# Mutations in a nanobody designed against an Aeropyrum camini thioredoxin

A loop tyrosine, just ahead of a CXXC motif, marked the site on the target, a thiol-disulfide isomerase and thioredoxin from Aeropyrum camini. The binder was a 116-residue nanobody. All structures and outcomes here came from computational prediction and may not match real binding.

Target sequence: MDGRMTKIVTAKDVKDVLRELDSSKKVVIDFWSPYCKPCEIIDKILLQLIESGECKDMTIIKVNAVETPEAILTFSVLGLPTLILYEDGKEKARFYGAKDVEEIKEMLKC

Starting nanobody: EVQLQASGGGLVQAGGSLRLSCAASRSLFRSFLNGWYRQAPGKQRELVASITIGGTALYPDSVKGRFAISRDNAENTVYLQMNSLKPEDTAVYYCNTLADGSRFFWGQGTQVTVSS

This is the structural model for those sequences.
């Protein structure tokens, strides 16, 4: 799997998220909105960790809560930003609120 | 603690109309996204309308053209106008808000019953 890298997917609906949970071994769901300033920080940290190679072999699914409000119900999201780690289709961890780079690396097992 | 209260439900004949209101118990936050949801007996809660602070509204196909969400920024109140009601619209209706860009608050529900 030498060509495998972390990919970023933007969900258009809840079905997109569920499909990735079924097809990918390690998935991070990133709940955000354009009205959420801390979400910008989280997204930048995630991108930095991917580009540096520190976080590999995962799929990051970005879910815009304004465009896909049903996902808030499906995943019981209480606020933004929320990151949820799934491995083998099972939730392993979730974090809500502002986090620094070390907290995110620890959560994602990077 | 901030709570939202949905009101305006009741019993109505098919083809009729109702207007629901959603008001905060305290109005000390900016609402960036408001939603109306419903839950029929034995079913999961589902979205029926949402509106952004900028006025962009979204509706699922099941209610599009029949329901209209609006907000009164001065009163910090959100409305759901429901027209051409059908028995399948019978449910408890809930509202929520995305407060200050980061927190979701949910309201107590209001029952809507549509008789055939």
């Amino acid at each position: 799997m030498d060509g495998r890298m972390t990919k970023i997917v933007t969900a258009k609906d809840v079905k997109d998220v569920l499909r990735e949970l079924d097809s990918s071994k390690k998935v991070v769901i990133d709940f955000w909105s354009p009205y959420c300033k801390p979400c910008e920080i989280i997204d930048k940290i995630l991108l930095q960790l991917i580009e540096s190679g520190e976080c590999k072999d995962m799929t990051i699914i970005k879910v815009n809560a304004v465009e896909t409000p049903e996902a808030i119900l499906t995943f019981s999201v209480l606020g933004l930003p929320t990151l949820i780690l799934y491995e083998d289709g099972k939730e392993k961890a979730r974090f809500y609120g502002a986090k620094d780079v070390e907290e995110i690396k620890e959560m994602l097992k990077c | 603690e901030v709570q939202l209260q949905a009101s305006g439900g009741g019993l109505v004949q098919a083809g009729g109309s109702l207007r629901l209101s959603c008001a905060a118990s305290r109005s000390l936050f900016r609402s960036f996204l408001n939603g109306w949801y419903r839950q029929a007996p034995g079913k999961q809660r589902e979205l029926v309308a949402s509106i952004t602070i900028g006025g962009t509204a979204l509706y699922p196909d099941s209610v599009k053209g029949r329901f209209a969400i609006s907000r009164d920024n001065a009163e910090n109140t959100v409305y759901l106008q429901m027209n051409s009601l059908k028995p399948e619209d019978t449910a408890v209706y809930y509202c929520n808000t995305l407060a200050d860009g980061s927190r979701f608050f949910w309201g107590q529900g209001t029952q809507v019953t549509v008789s055939s």

Numbering ran sequentially along each chain, without an antibody scheme. At the start, the binder's CDR1 and CDR2 met target Y35 and V66, its framework covered a helix bearing target P69, E70 and L73, and CDR3 lay along the target's L78–L80 loop. Each round mutated the reference, the best design up to that point.

## Round 1: F104L

Binder F104, in CDR3, rested against target I72, L78, G79 and L80 and shared a backbone hydrogen bond with L78. F104L was flagged as probably looser than the reference in the prediction and was dropped. Leucine kept only the packing with L78, suggesting that a broad ring was needed to span this patch and hold the backbones together.

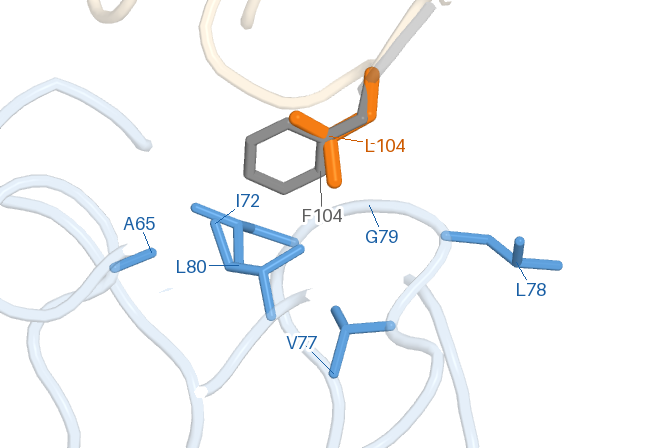
F104L beside target I72 and L78–L80, with the old side chain gray, the new one orange and target residues blue. The close-ups each come from a single predicted structure, whose polar contacts are dashed; the text counts only contacts that most of the models share.

## Round 2: L58K

Binder L58, in CDR2, grazed target V66 and E67. The variant's predicted affinity was higher, and it became the reference. Lysine hydrogen-bonded to the backbone of E67; a long, positive side chain probably suited this acidic spot better than leucine.

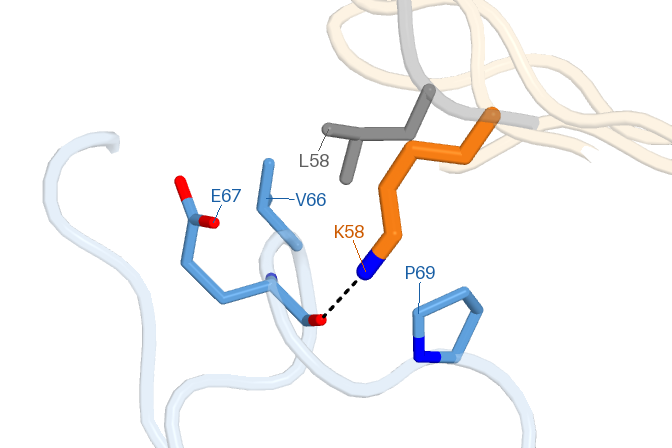
L58K near target V66, E67 and P69.

## Round 3: G101M+S102G

In CDR3, binder G101 brushed target S33, Y35, C36 and L80, while S102 shared a backbone hydrogen bond with L80. Judged against the reference, the pair diminished predicted binding and was discarded. G102 kept the hydrogen bond, and M101 only skimmed target Y96. Altered loop flexibility may have contributed, but neither mutation was tested alone.

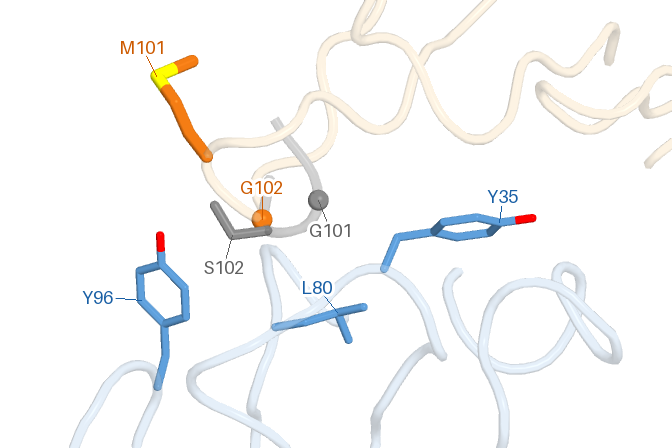
G101M+S102G near target Y35, L80 and Y96.

## Round 4: S50V

Binder S50, in CDR2, lightly touched target P69. The prediction marked S50V as probably looser, so serine stayed. The nanobody adopted a different pose, with valine just reaching target P69 and L73. The branched side chain may have fitted poorly against the helix.

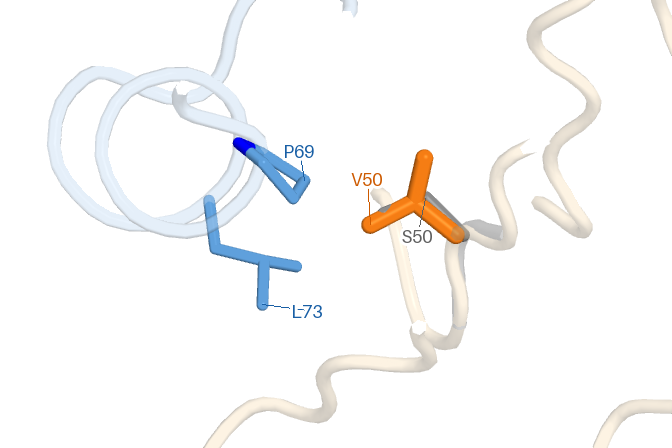
S50V near target P69 and L73, with the old binder superposed on the new pose.

## Round 5: I53L

Binder I53, in CDR2, leaned against target Y35. Modelled affinity seemed lower with I53L, which was set aside. Leucine held no consistent contact with the target. Since the two residues are isomers, shape probably mattered more than hydrophobicity alone.

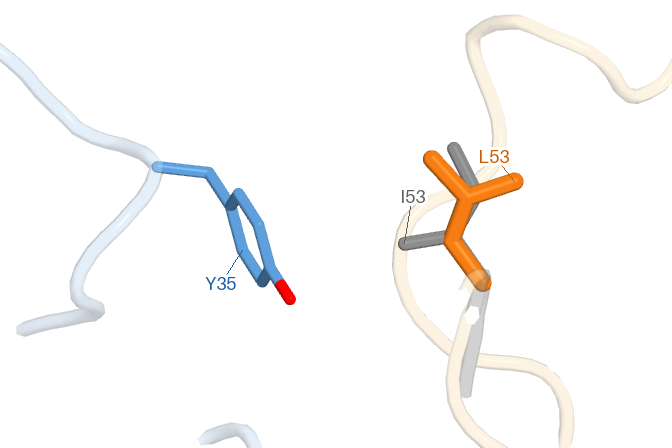
I53L beside target Y35.

## Round 6: L98W

Binder L98, in CDR3, sat against target L80. Relative to the reference, L98W greatly diminished predicted binding and was rejected. The complex could not be placed reliably, leaving no new contacts to interpret. The indole was plausibly too bulky for the space beside the target loop.

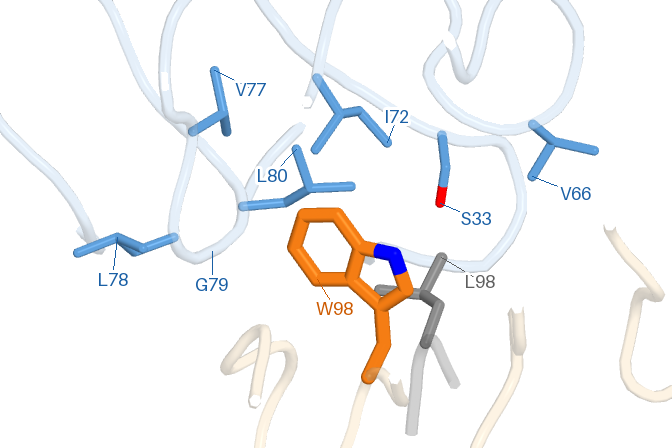
L98W with target S33, V66, I72 and V77–L80.

## Round 7: F104Y

Binder F104 still covered target I72 and L78–L80, with its backbone bonded to L78. F104Y was flagged as probably tighter in the model and joined L58K in the reference. Tyrosine preserved the same packing and hydrogen bond, consistent with a six-membered ring fitting here. The contacts did not explain the hydroxyl's advantage.

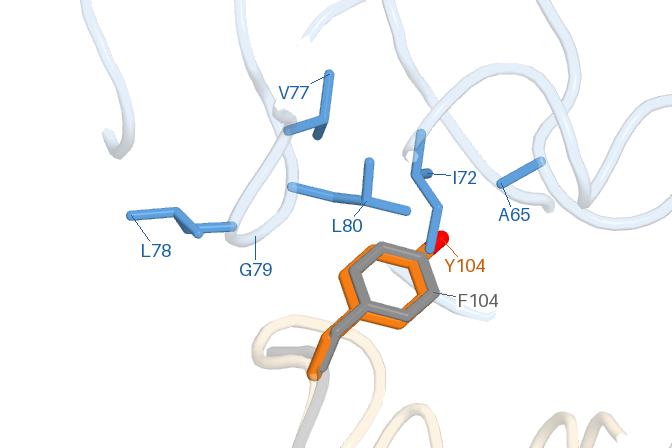
F104Y beside target I72 and L78–L80.

## Round 8: Y104P

Binder Y104 now supplied that ring and the backbone bond to target L78. Predicted affinity was far lower with Y104P, and tyrosine was retained. No dependable binding arrangement emerged. Proline lacks both an aromatic ring and a backbone NH, so it probably disrupted packing and backbone pairing together.

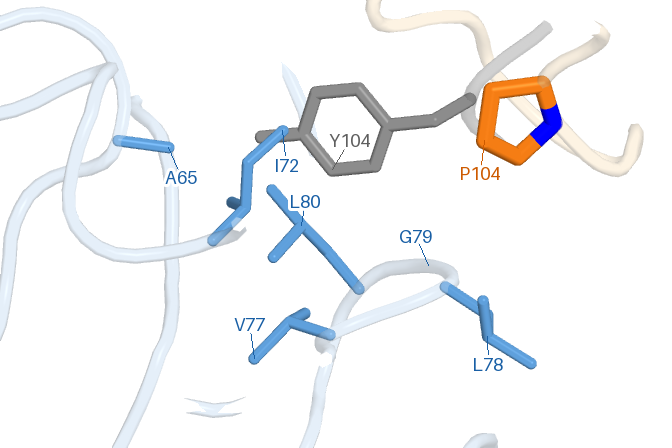
Y104P superposed on the earlier design's pose, near target I72 and L78–L80.

## Round 9: S31F

Binder S31, in CDR1, had no lasting contact with the target. Against the reference, S31F conferred essentially no change in predicted binding and was not kept. Phenylalanine found no partner either, apparently lying outside the interface.

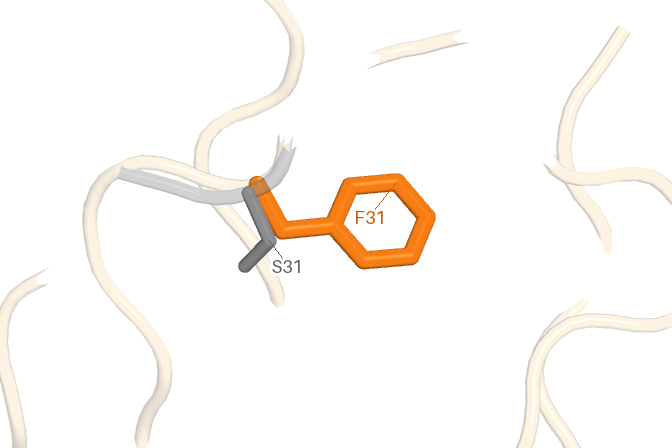
S31F, with no target residue close enough to be drawn.

## Round 10: F32L+Y104N

Binder F32, in CDR1, lay against target Y35, while Y104 covered target I72 and L78–L80. The prediction flagged the pair as probably much looser, and it was dropped. L32 touched Y35 and L80, but N104 kept only the backbone bond to L78. The pose shifted: binder L98 met target I72 and G79, and binder A99 replaced S102 as the backbone partner of L80. Losing the ring was a plausible cause, although F32L could have contributed.

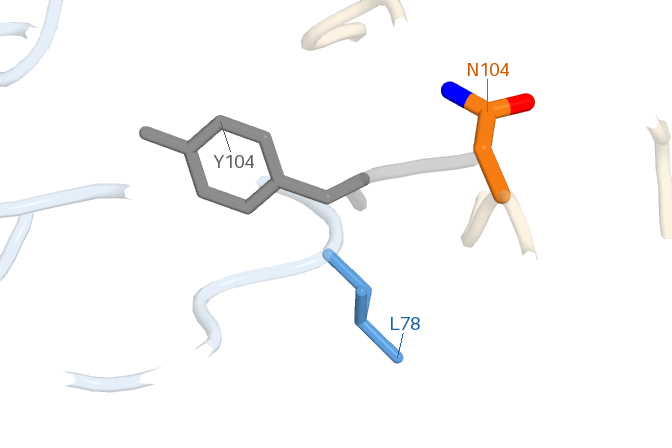
Y104N beside target L78, with the old binder superposed on the new pose.

## Round 11: F32P+T52D

Binder F32 contacted target Y35, and T52, in CDR2, grazed Y35 and V66. The variant's computed affinity appeared higher, and both mutations entered the reference. P32 still rested against Y35, while D52 only brushed V66. These contacts offered no clear explanation, and the gain could not be assigned to either mutation.

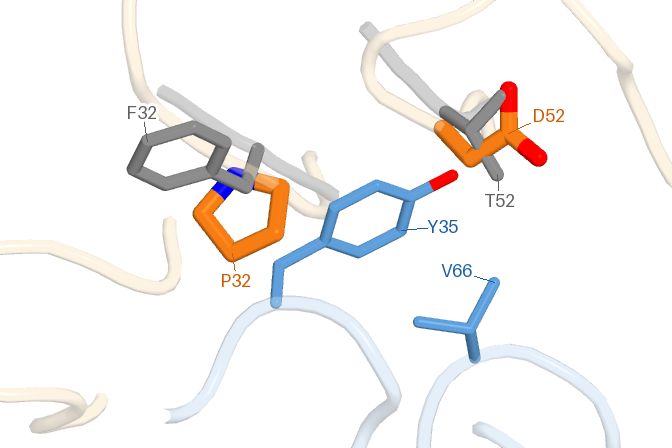
F32P+T52D near target Y35 and V66.

## Round 12: S102M+Y104F

Binder S102 nestled against target L80 and Y104 against I72, L78 and G79, with backbone bonds to L80 and L78 respectively. Compared with the reference, the pair weakened predicted binding and was not adopted. Both bonds survived, M102 additionally reached target C36, F104 added V77, and the backbone of binder G101 hydrogen-bonded to target Y96. The extra contacts did not account for the result. Reversing round 7 probably cost something, while methionine's effect remained unresolved.

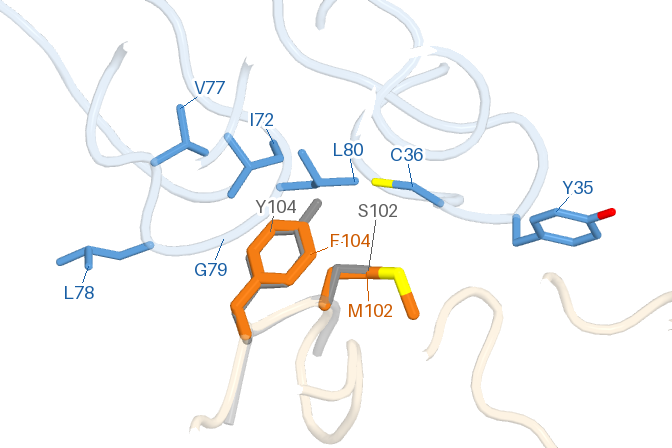
S102M+Y104F near target C36, I72 and V77–L80.

## Round 13: S50E+Y104W

Binder S50 now sat against target P69, and Y104 against I72, L78 and G79. The pair was modelled as probably much looser and was discarded. E50 left P69 and only skimmed target V66, and binder L47 lost its contact with target E70. W104 kept the backbone bond to L78 and lay against target A65, I72, G79 and L80. A negative charge near the acidic E67 and E70, an oversized ring, or both may have been responsible.

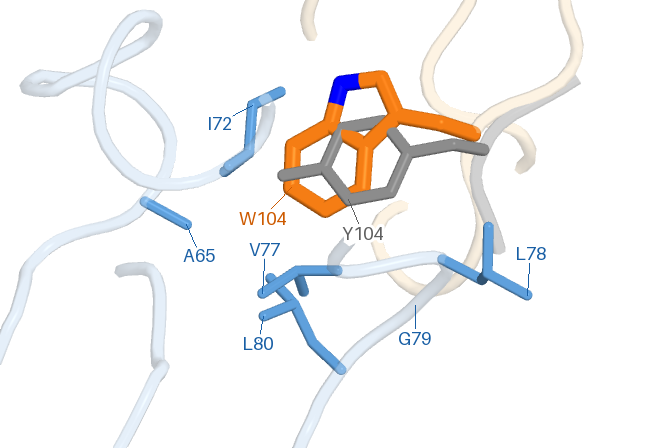
Y104W beside target A65, I72 and L78–L80.

## Round 14: P32I

Binder P32 rested against target Y35. Predicted affinity seemed about the same with P32I, and the reference kept proline. Isoleucine also contacted Y35, suggesting that a modest nonpolar side chain sufficed and that proline's rigidity was not essential.

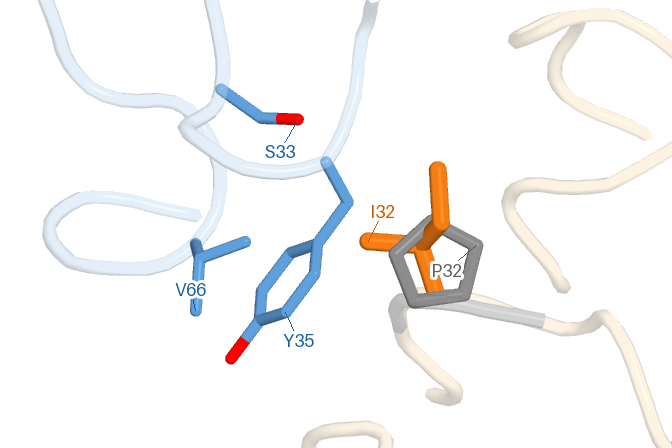
P32I near target S33, Y35 and V66.

## Round 15: S50Y

Binder S50 lay against target P69. Judged against the reference, S50Y reduced predicted binding and was set aside. Tyrosine also met P69 but gained no new partner. Together with the valine and glutamate variants, this suggested limited room at position 50.

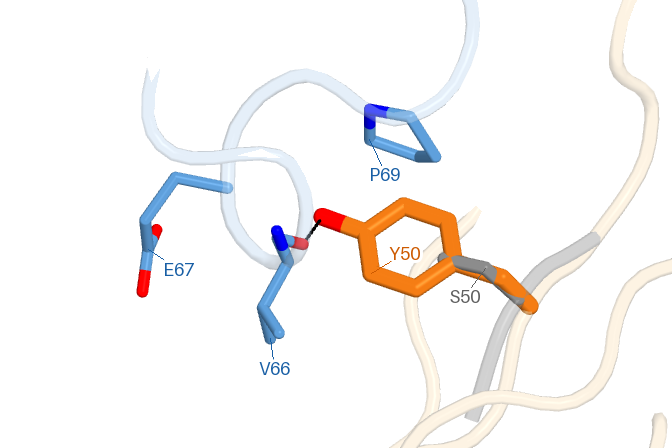
S50Y near target V66, E67 and P69.

## Round 16: N96S

Binder N96, at the base of CDR3, just reached target I72. N96S was flagged as probably looser in the prediction and was dropped. The shorter serine made no steady contact. So faint an interaction explained little, and asparagine may also have supported the loop's shape.

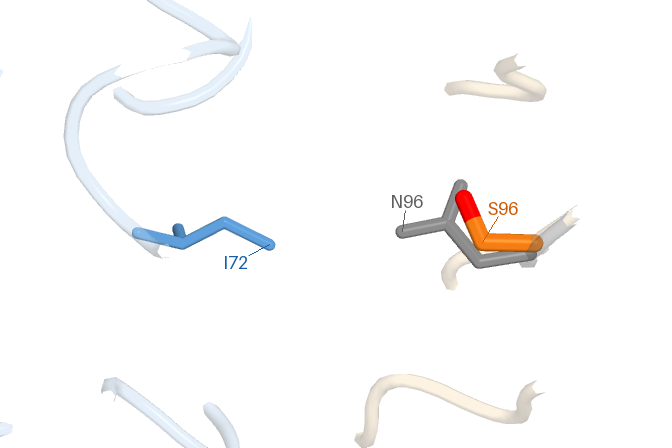
N96S near target I72.

## Round 17: I53M+N96D

Binder I53 leaned against target Y35, and N96 brushed I72. The variant's expected affinity was far lower, so the reference stood. M53 still contacted Y35, whereas D96 had no regular target partner. Methionine's flexibility or a charge near the nonpolar patch could have been costly, but the two effects were not separated.

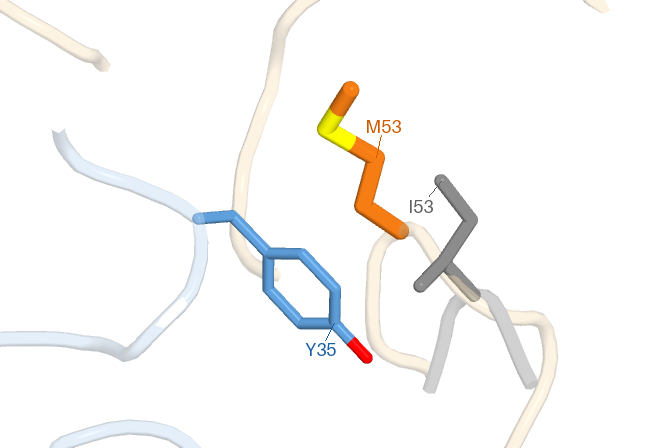
I53M beside target Y35.

## The final design

The best design, reached in round 11, carried F32P+T52D+L58K+F104Y. It was predicted to bind far better than the starting nanobody, with a confidently modelled interface in which binder K58 formed a salt bridge with target E67.

Final nanobody: EVQLQASGGGLVQAGGSLRLSCAASRSLFRSPLNGWYRQAPGKQRELVASIDIGGTAKYPDSVKGRFAISRDNAENTVYLQMNSLKPEDTAVYYCNTLADGSRYFWGQGTQVTVSS

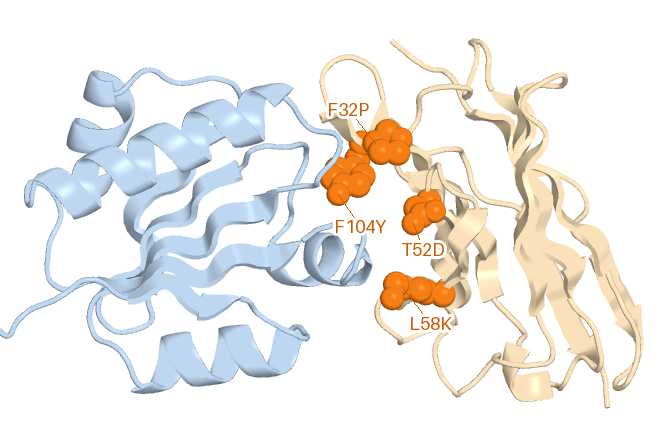
The final complex, with the target pale blue, the binder pale orange and side chains that differ from the start as orange spheres.

## What the predictions favored

The predictions favored a six-membered aromatic ring at binder position 104, preferably tyrosine, over target I72, L78 and G79. Backbone hydrogen bonds from binder 104 to target L78 and from binder 102 to target L80 accompanied it. Elsewhere on the binder, they favored lysine at 58 beside target E67, isoleucine at 53 and proline or isoleucine at 32 against target Y35, a small serine at 50 against target P69, and keeping N96 and L98.

Binder L33 against target V66 and P69, and framework residues Y37, R45, L47 and W106 along the target helix, completed the interface but were never varied.

The predictions disfavored leucine or proline at binder 104, larger side chains at 50, tryptophan at 98, leucine at 53 and serine at 96. Acidic residues at 50 or 96 and asparagine or tryptophan at 104 also fared poorly, though each was tested only alongside another mutation.